The target is a DUF4291 domain-containing protein.

Target sequence: MVALRQIRAQYDDRTIVVYQAYSSAIAEPALRAGTFVPPFSFGRMTWIKPSFLWLMHRSNWARKPGQERILAVRITREGWEEALSQAVLTTSHPDRVAQAPVHVQWDPERSLRGAALNHYSIQVGVGRGLIERYAKEWVVGITEVTSQARKAAELAQGGRAEKAKRLLPPERPYPVPRATAQRLDIDG

Starting minibinder: MDIIDYFAENKTDELKVGIFYRLHAFVRRHPDTGAAEEARKLMRRMYHAFDEYYSDDALSVIQ

Structure prediction before any mutation:
């Protein structure tokens, strides 16, 4: 059976929440400023992810060095959709990736306990040509959710999965135009 | 010059990701070759240097 590739995110009329994990050195100035500022690098790609649980899996629940601070970054839907309009799927078109300003990857979504699910979550790499616009035009605000992440992990490890699930963000299907869906292999 | 040093010195993140996924596509097409094993070795070094850029599915071919 082909796995479902659907963007699931917390969003409202104007904004979408994406997650990033960084060190304290990067996260603290960004939290104070309300957007990314030095020492955050504008010369490097940054990867944004609407799936909280995918990021928890990749960051080992904020225990991975350099990824100890979990940021919920609220960005404009206009910016998010502009990024998707310029994106290239890394696995399907590897020969186009080097010149693409935005990269898209699909990985299995993760359960609370880290198991791969039968559907996929999206990761979006914002490249050098757009990183400054990301930080200065698209970011609306940043909140830290590190304590919520660690509490959810503790509850899940202690057999309190139902309570841990209540700490998870309310992620739901995010609609995209048909042309975007075809280009990025989105099933809905 | 070491290929990782070359990438760090001379190449954008976008190009590094592109090279990784070309190697990934090669390994998928020719998994049981000496060339694929050399590609896996390079991919492992790229992962250790730039780990946040690569999908878990792509990393599965080097584990």
């Amino acid at each position: 059976m082909v796995a479902l590739r659907q963007i699931r995110a917390q969003y409202d009329d104007r904004t979408i929440v994406v997650y990033q994990a960084y060190s304290s050195a990067i996260a603290e100035p960004a939290l104070r400023a309300g957007t990314f500022v030095p020492p955050f690098s504008f010369g490097r790609m940054t990867w944004i992810k609407p799936s909280f649980l995918w990021l928890m899996h990749r960051s080992n629940w904020a225990r991975k060095p350099g990824q100890e601070r979990i940021l919920a970054v609220r960005i404009t839907r206009e910016g998010w959709e502009e990024a998707l309009s310029q994106a290239v799927l890394t696995t399907s078109h590897p020969d186009r990736v080097a010149q693409a300003p935005v990269h898209v990857q699909w990985d299995p979504e993760r359960s609370l306990r880290g198991a791969a699910l039968n559907h996929y979550s999206i990761q979006v790499g914002v490249g050098r040509g757009l990183i400054e616009r990301y930080a200065k035009e698209w970011v609306v605000g940043i909140t830290e959710v590190t304590s919520q992440a660690r509490k959810a992990a503790e509850l899940a490890q202690g057999g309190r999965a139902e309570k841990a699930k209540r700490l998870l963000p309310p992620e739901r299907p995010y609609p995209v135009p048909r042309a975007t869906a075809q280009r990025l292999d989105i099933d809905g | 010059m070491d290929i990782i040093d070359y990438f760090a010195e001379n190449k954008t993140d976008e190009l590094k990701v592109g090279i990784f996924y070309r190697l990934h596509a090669f390994v998928r097409r020719h998994p049981d070759t000496g060339a694929a094993e050399e590609a896996r070795k390079l991919m492992r070094r790229m992962y250790h240097a730039f780990d946040e850029y690569y999908s878990d599915d792509a990393l599965s071919v080097i584990q």

Every structure and outcome here is a computational prediction, not a measurement.

Round 1 makes L15E in the binder's second helix, where the leucine rests against target A98. Compared with the starting design, the binder carrying L15E shows a predicted gain in affinity. The glutamate keeps the A98 contact, and its charge may suit a site rich in arginines, though no new salt bridge appears. L15E is carried forward.

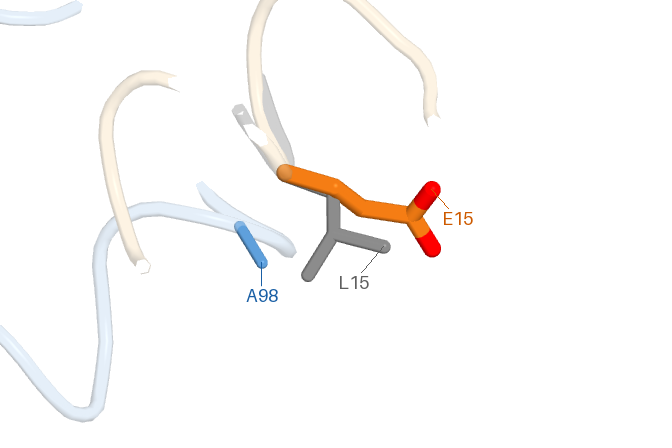
L15E beside target A98, with the old side chain in gray, the new one in orange and the target in blue. These views use one predicted model apiece and draw its polar contacts as dashes; a bond that most other predictions lack is treated as absent in the text.

Round 2 combines T12Y, at a loop residue touching target R128, with R22I, at a second-helix residue touching target P94. Together they appear to favor binding in the model. Y12 finds no stable partner, while I22 lies against target P94 and D95. Binder A8 and N10 also gain hydrogen bonds to target R44. Either mutation could be responsible, and both are kept.

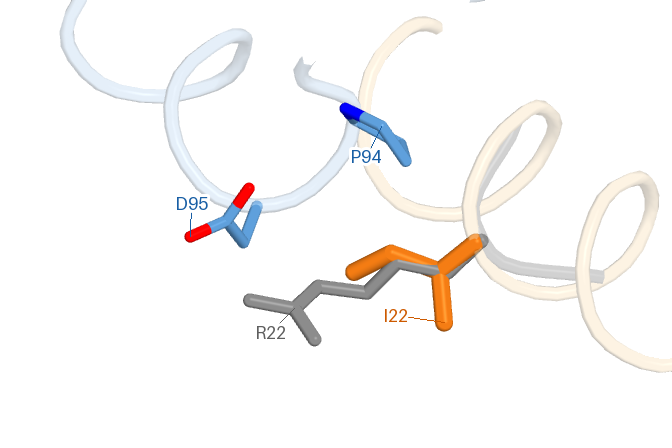
R22I with target P94 and D95.

Round 3 pairs A25E with S55T. Binder A25, in the second helix, only grazes target P94, and loop residue S55 sits against target Q105. In this variant, the binder's predicted hold is much weaker. It can no longer be placed reliably. A branched threonine might crowd the loop, but the added charge could equally be at fault.

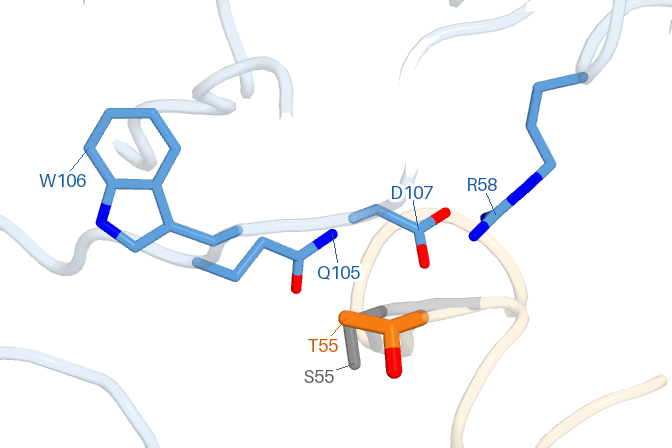
S55T with target R58, Q105, W106 and D107.

Round 4 makes I22R, returning arginine to the spot where isoleucine meets target P94 and D95. Under I22R, the interface is expected to become weaker. The arginine keeps both contacts and adds a hydrogen bond to the D95 backbone, while binder D56 loses its packing against target R58. The local contacts do not explain the decline.

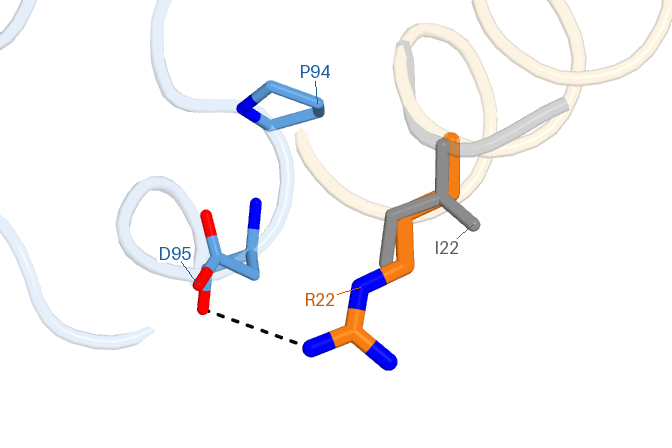
I22R beside target P94 and D95.

Round 5 tries Y53L in the binder loop, where the tyrosine leans on target M45. With Y53L, the binder likely ranks far below the best design so far in predicted binding. No reliable binding mode emerges, which suggests that the tyrosine helps seat the loop in this particular sequence.

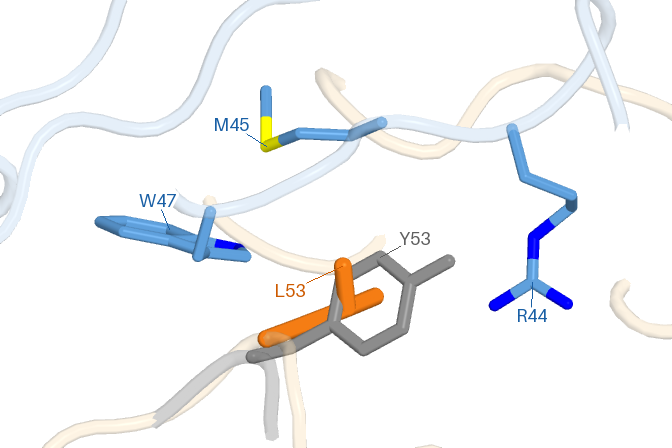
Y53L with target R44, M45 and W47.

Round 6 brings N10D and D57V. Binder N10, in the first helix, touches target G43 and hydrogen-bonds to R44 and, through its backbone, R128. Binder D57, in the fourth helix, makes a backbone hydrogen bond to the similarly charged target D107. For predicted binding, the pair is strongly detrimental. V57 retains the backbone bond, but D10 has no lasting contact, and binder A8 and K11 lose their bonds to the two arginines. That points toward position 10 without isolating it.

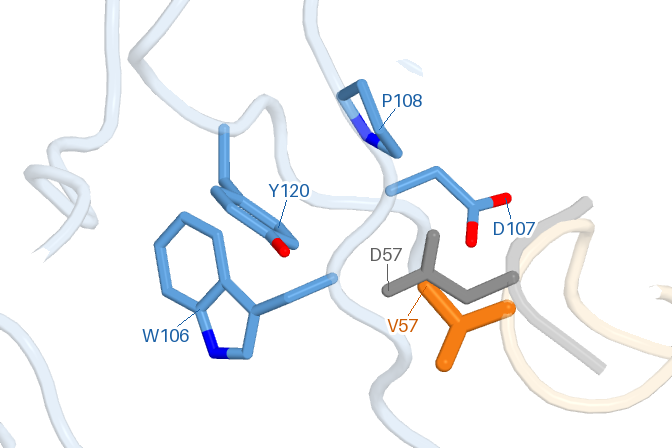
D57V with target W106, D107, P108 and Y120.

Round 7 makes I22Y, replacing the isoleucine that covers target P94 and D95. Compared with the best design so far, this binder shows a loss of predicted affinity. The tyrosine only brushes P94, and binder A8 and N10 lose their hydrogen bonds to target R44. A broad, rigid ring may fit this patch less easily than isoleucine or a flexible arginine.

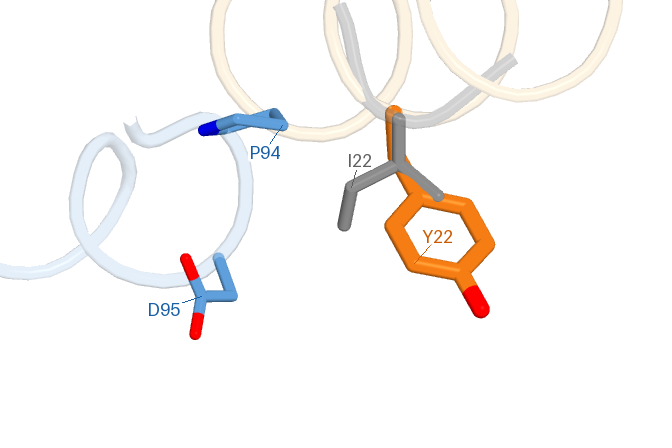
I22Y beside target P94 and D95.

Round 8 combines Y54E and D56K. The backbone of binder Y54, in the loop, hydrogen-bonds to target R58, while binder D56, in the fourth helix, forms a salt bridge with that arginine and a backbone bond to target D107. Together the mutations appear to disfavor binding heavily in the model, which finds no dependable arrangement. Lysine would plausibly repel R58, although losing the aromatic ring may matter too.

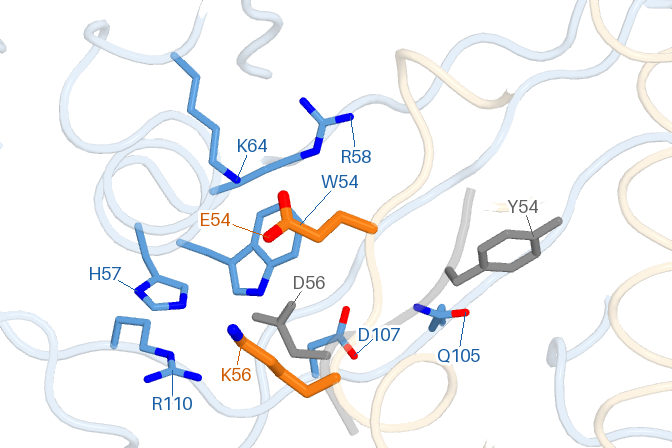
Y54E and D56K among target residues including R58, K64, D107 and R110.

Round 9 makes A8Q and K16R. Binder A8, in the first helix, bonds through its backbone to target R44, and binder K16, in the second, holds a positive charge near the same arginine. In this variant, the computed hold on the target is weaker. Q8 scarcely reaches R44 and R16 preserves the like-charge pairing. Binder F7 and K11 pick up R44 as N10 lets go, perhaps a poorer exchange.

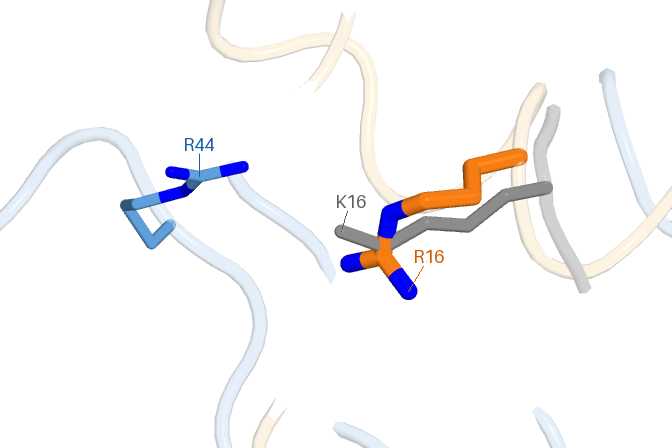
K16R beside target R44.

Round 10 turns two aspartates into amides with D13N and D56N. Binder D13, in the second helix, has a salt bridge to target R44 and a hydrogen bond to the M45 backbone, while binder D56 pairs with target R58. Under these mutations, the interface is predicted to become much weaker, and the binder's position is uncertain. Since asparagine nearly preserves the shape, charge probably matters at one or both sites.

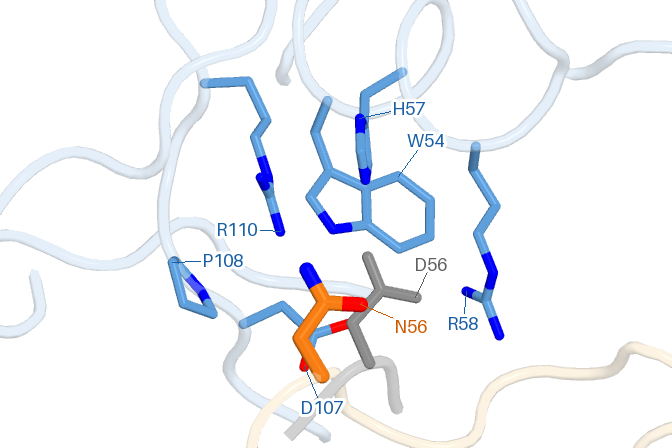
D56N, with the variant laid onto the earlier design's pose, near target H57, R58, D107 and R110.

Round 11 tries N10E alone, at the asparagine contacting target G43, R44 and R128. With N10E, predicted binding falls far below that of the best design so far. The glutamate finds no consistent partner, and binder A8 and K11 lose their backbone bonds, although binder E52 gains a salt bridge to target R44. The resemblance to N10D suggests that an acid fits poorly here despite the nearby arginines.

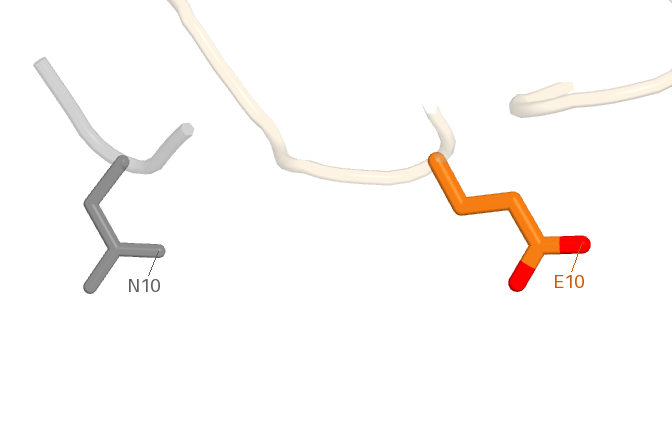
N10E, with the old binder laid onto the new pose and no target residue close enough to draw.

Round 12 joins I22Y with Y53R, changing the residues that meet target P94 and D95 and target M45, respectively. For modelled binding, the combination is severely detrimental, and no trustworthy complex results. I22Y was already unfavorable alone, and arginine at 53 may add repulsion from target K49 and R58.

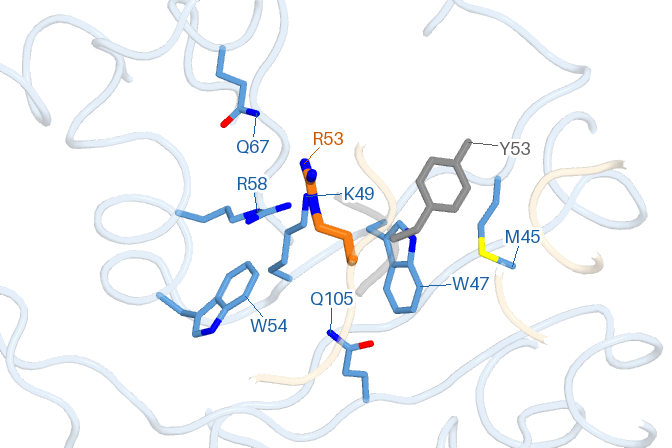
Y53R among target residues including M45, W47, K49 and R58.

Round 13 makes V17H in the second helix, where the valine nestles against target V97 and H103. Relative to the best design so far, the binder shows a large loss of predicted affinity. Histidine hydrogen-bonds to H103 and reaches target W47 and T90, but gives up V97, and contacts with target R44 and R58 are lost elsewhere. The larger, polar ring probably displaces a helix that valine lets sit close.

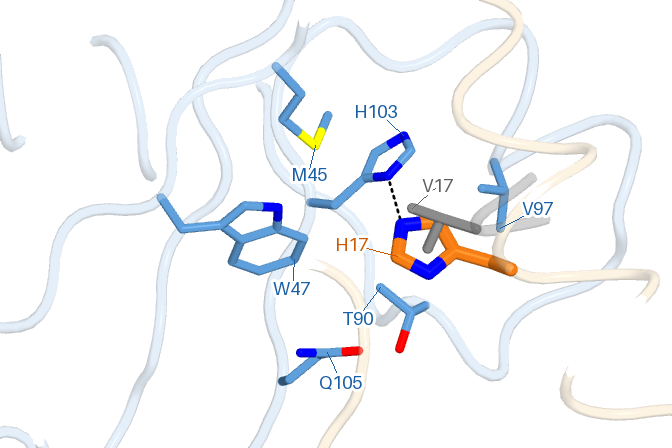
V17H among target residues including W47, T90, V97 and H103.

Round 14 tries Y53Q, at the tyrosine lying against target M45. On its own, it appears to disfavor binding strongly in the model. Glutamine touches target W47, and the backbones of binder Q53 and S55 bond to target Q105, while binder A8 and N10 lose their bonds to target R44. The new contacts seem not to compensate in this sequence.

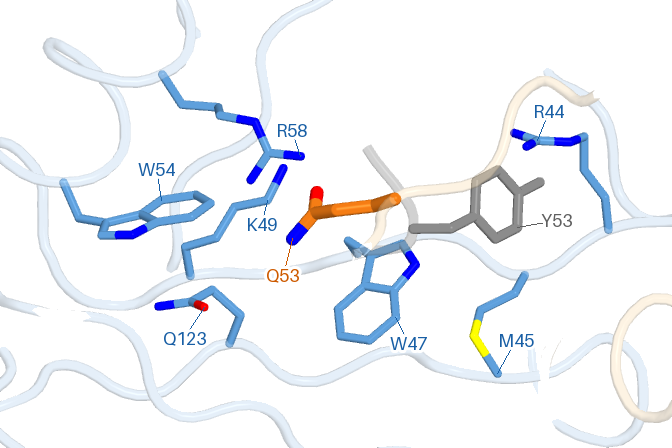
Y53Q among target residues including R44, M45, W47 and R58.

Round 15 combines D13Y and Y21N in the second helix. Binder D13 pairs with target R44 and touches M45 and R128; binder Y21 lies across target T90 and T91 and hydrogen-bonds to Q105. In this variant, the predicted hold is far weaker. With no reliable placement, I cannot separate the cost of losing the charge from that of losing the ring.

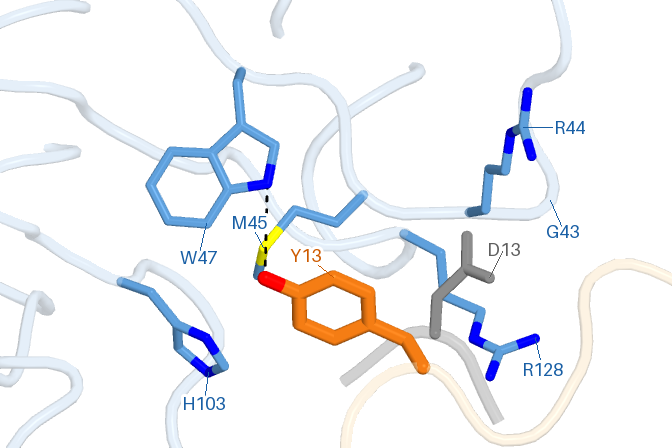
D13Y among target residues including R44, M45 and R128.

Round 16 makes E52G and D57P. Binder E52, in the loop, lightly touches target W47 and R58, and the backbone of binder D57 bonds to target D107. Under this pair, the interface is expected to become much weaker. The model cannot settle the binder on the target. Proline removes a backbone hydrogen-bond donor and glycine loosens the chain, so either could disturb this segment.

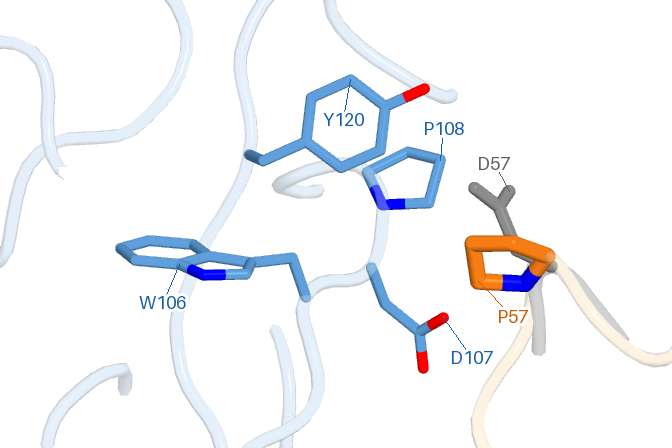
D57P, with the variant laid onto the earlier design's pose, near target W106, D107, P108 and Y120.

Round 17 pairs N10E, at the asparagine bonded to target R44 and R128, with D56E, at the aspartate paired with target R58. With both, the binder likely ranks far below the best design so far in computed binding. E10 again disengages. E56 trades R58 for a salt bridge to target R110 and a hydrogen bond to H57. N10E was very costly alone, so the effect of the longer acid at 56 remains open.

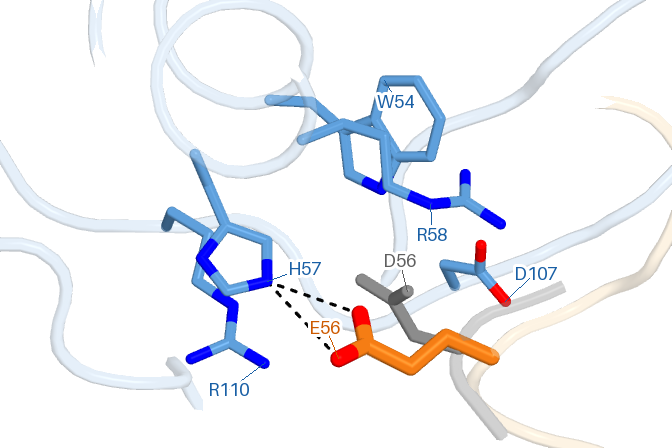
D56E with target W54, H57, R58, D107 and R110.

Round 18 combines I22R and Y53L, replacing the isoleucine against target P94 and D95 and the tyrosine against target M45. For predicted binding, the pair is beneficial, and both are kept. R22 retains the two contacts, the L53 backbone bonds to target Q105, binder E52 bonds to target Q67, and binder Y12 settles against target R128. Binder A8 and N10 release their bonds to target R44. Each mutation was unfavorable alone, Y53L severely so. Together they may allow a different seating of the binder, though the contacts do not show why both are needed.

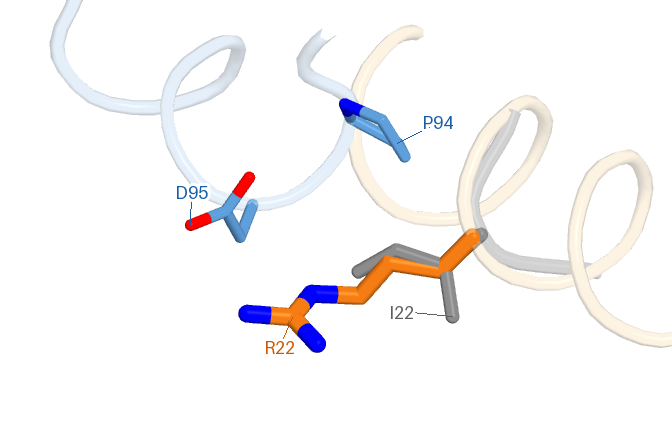
I22R with target P94 and D95.

The round 18 design is the best overall, with a confidently modelled interface and much better predicted binding than the start. It carries T12Y, L15E and Y53L, with the original arginine back at 22.

Final sequence: MDIIDYFAENKYDEEKVGIFYRLHAFVRRHPDTGAAEEARKLMRRMYHAFDELYSDDALSVIQ

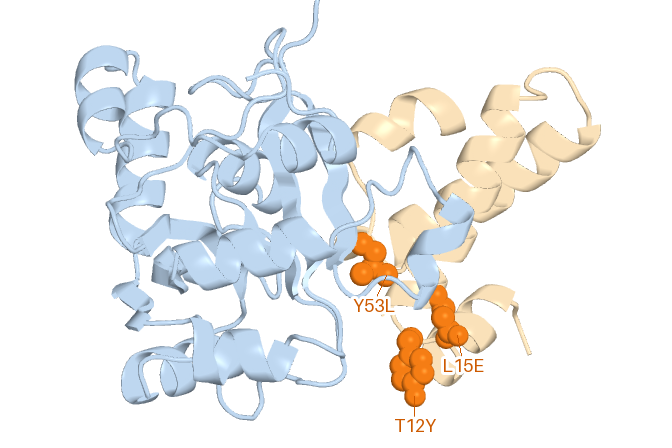
The whole final complex, with the target in pale blue, the binder in pale orange and the side chains that differ from the start as orange spheres.

The predictions favor a binder that meets this target's basic residues with well-placed acids: binder D13 against target R44, E14 against R128, D51 against K64 and D56 against R58. Along the second helix, they favor a compact hydrophobic residue at 17 against target V97 and H103, and the best design keeps tyrosine at 21 over target T90, T91 and Q105. Glutamate is preferred to leucine at 15. Support for binder E14 and D51 comes from contacts alone, and D13, Y21 and D56 were changed only in pairs.

Binder residues 51 to 57 supply backbone hydrogen bonds to target R58, Q105 and D107, so side chains that preserve this segment's shape are probably preferable. Positions 22 and 53 are best chosen together: arginine with leucine ranks highest, followed by isoleucine with tyrosine, with both mixed pairings lower. The predictions argue against an acid at 10, histidine at 17, tyrosine at 22, glutamine at 53 alongside I22, and removing the charges at 13 and 56 together.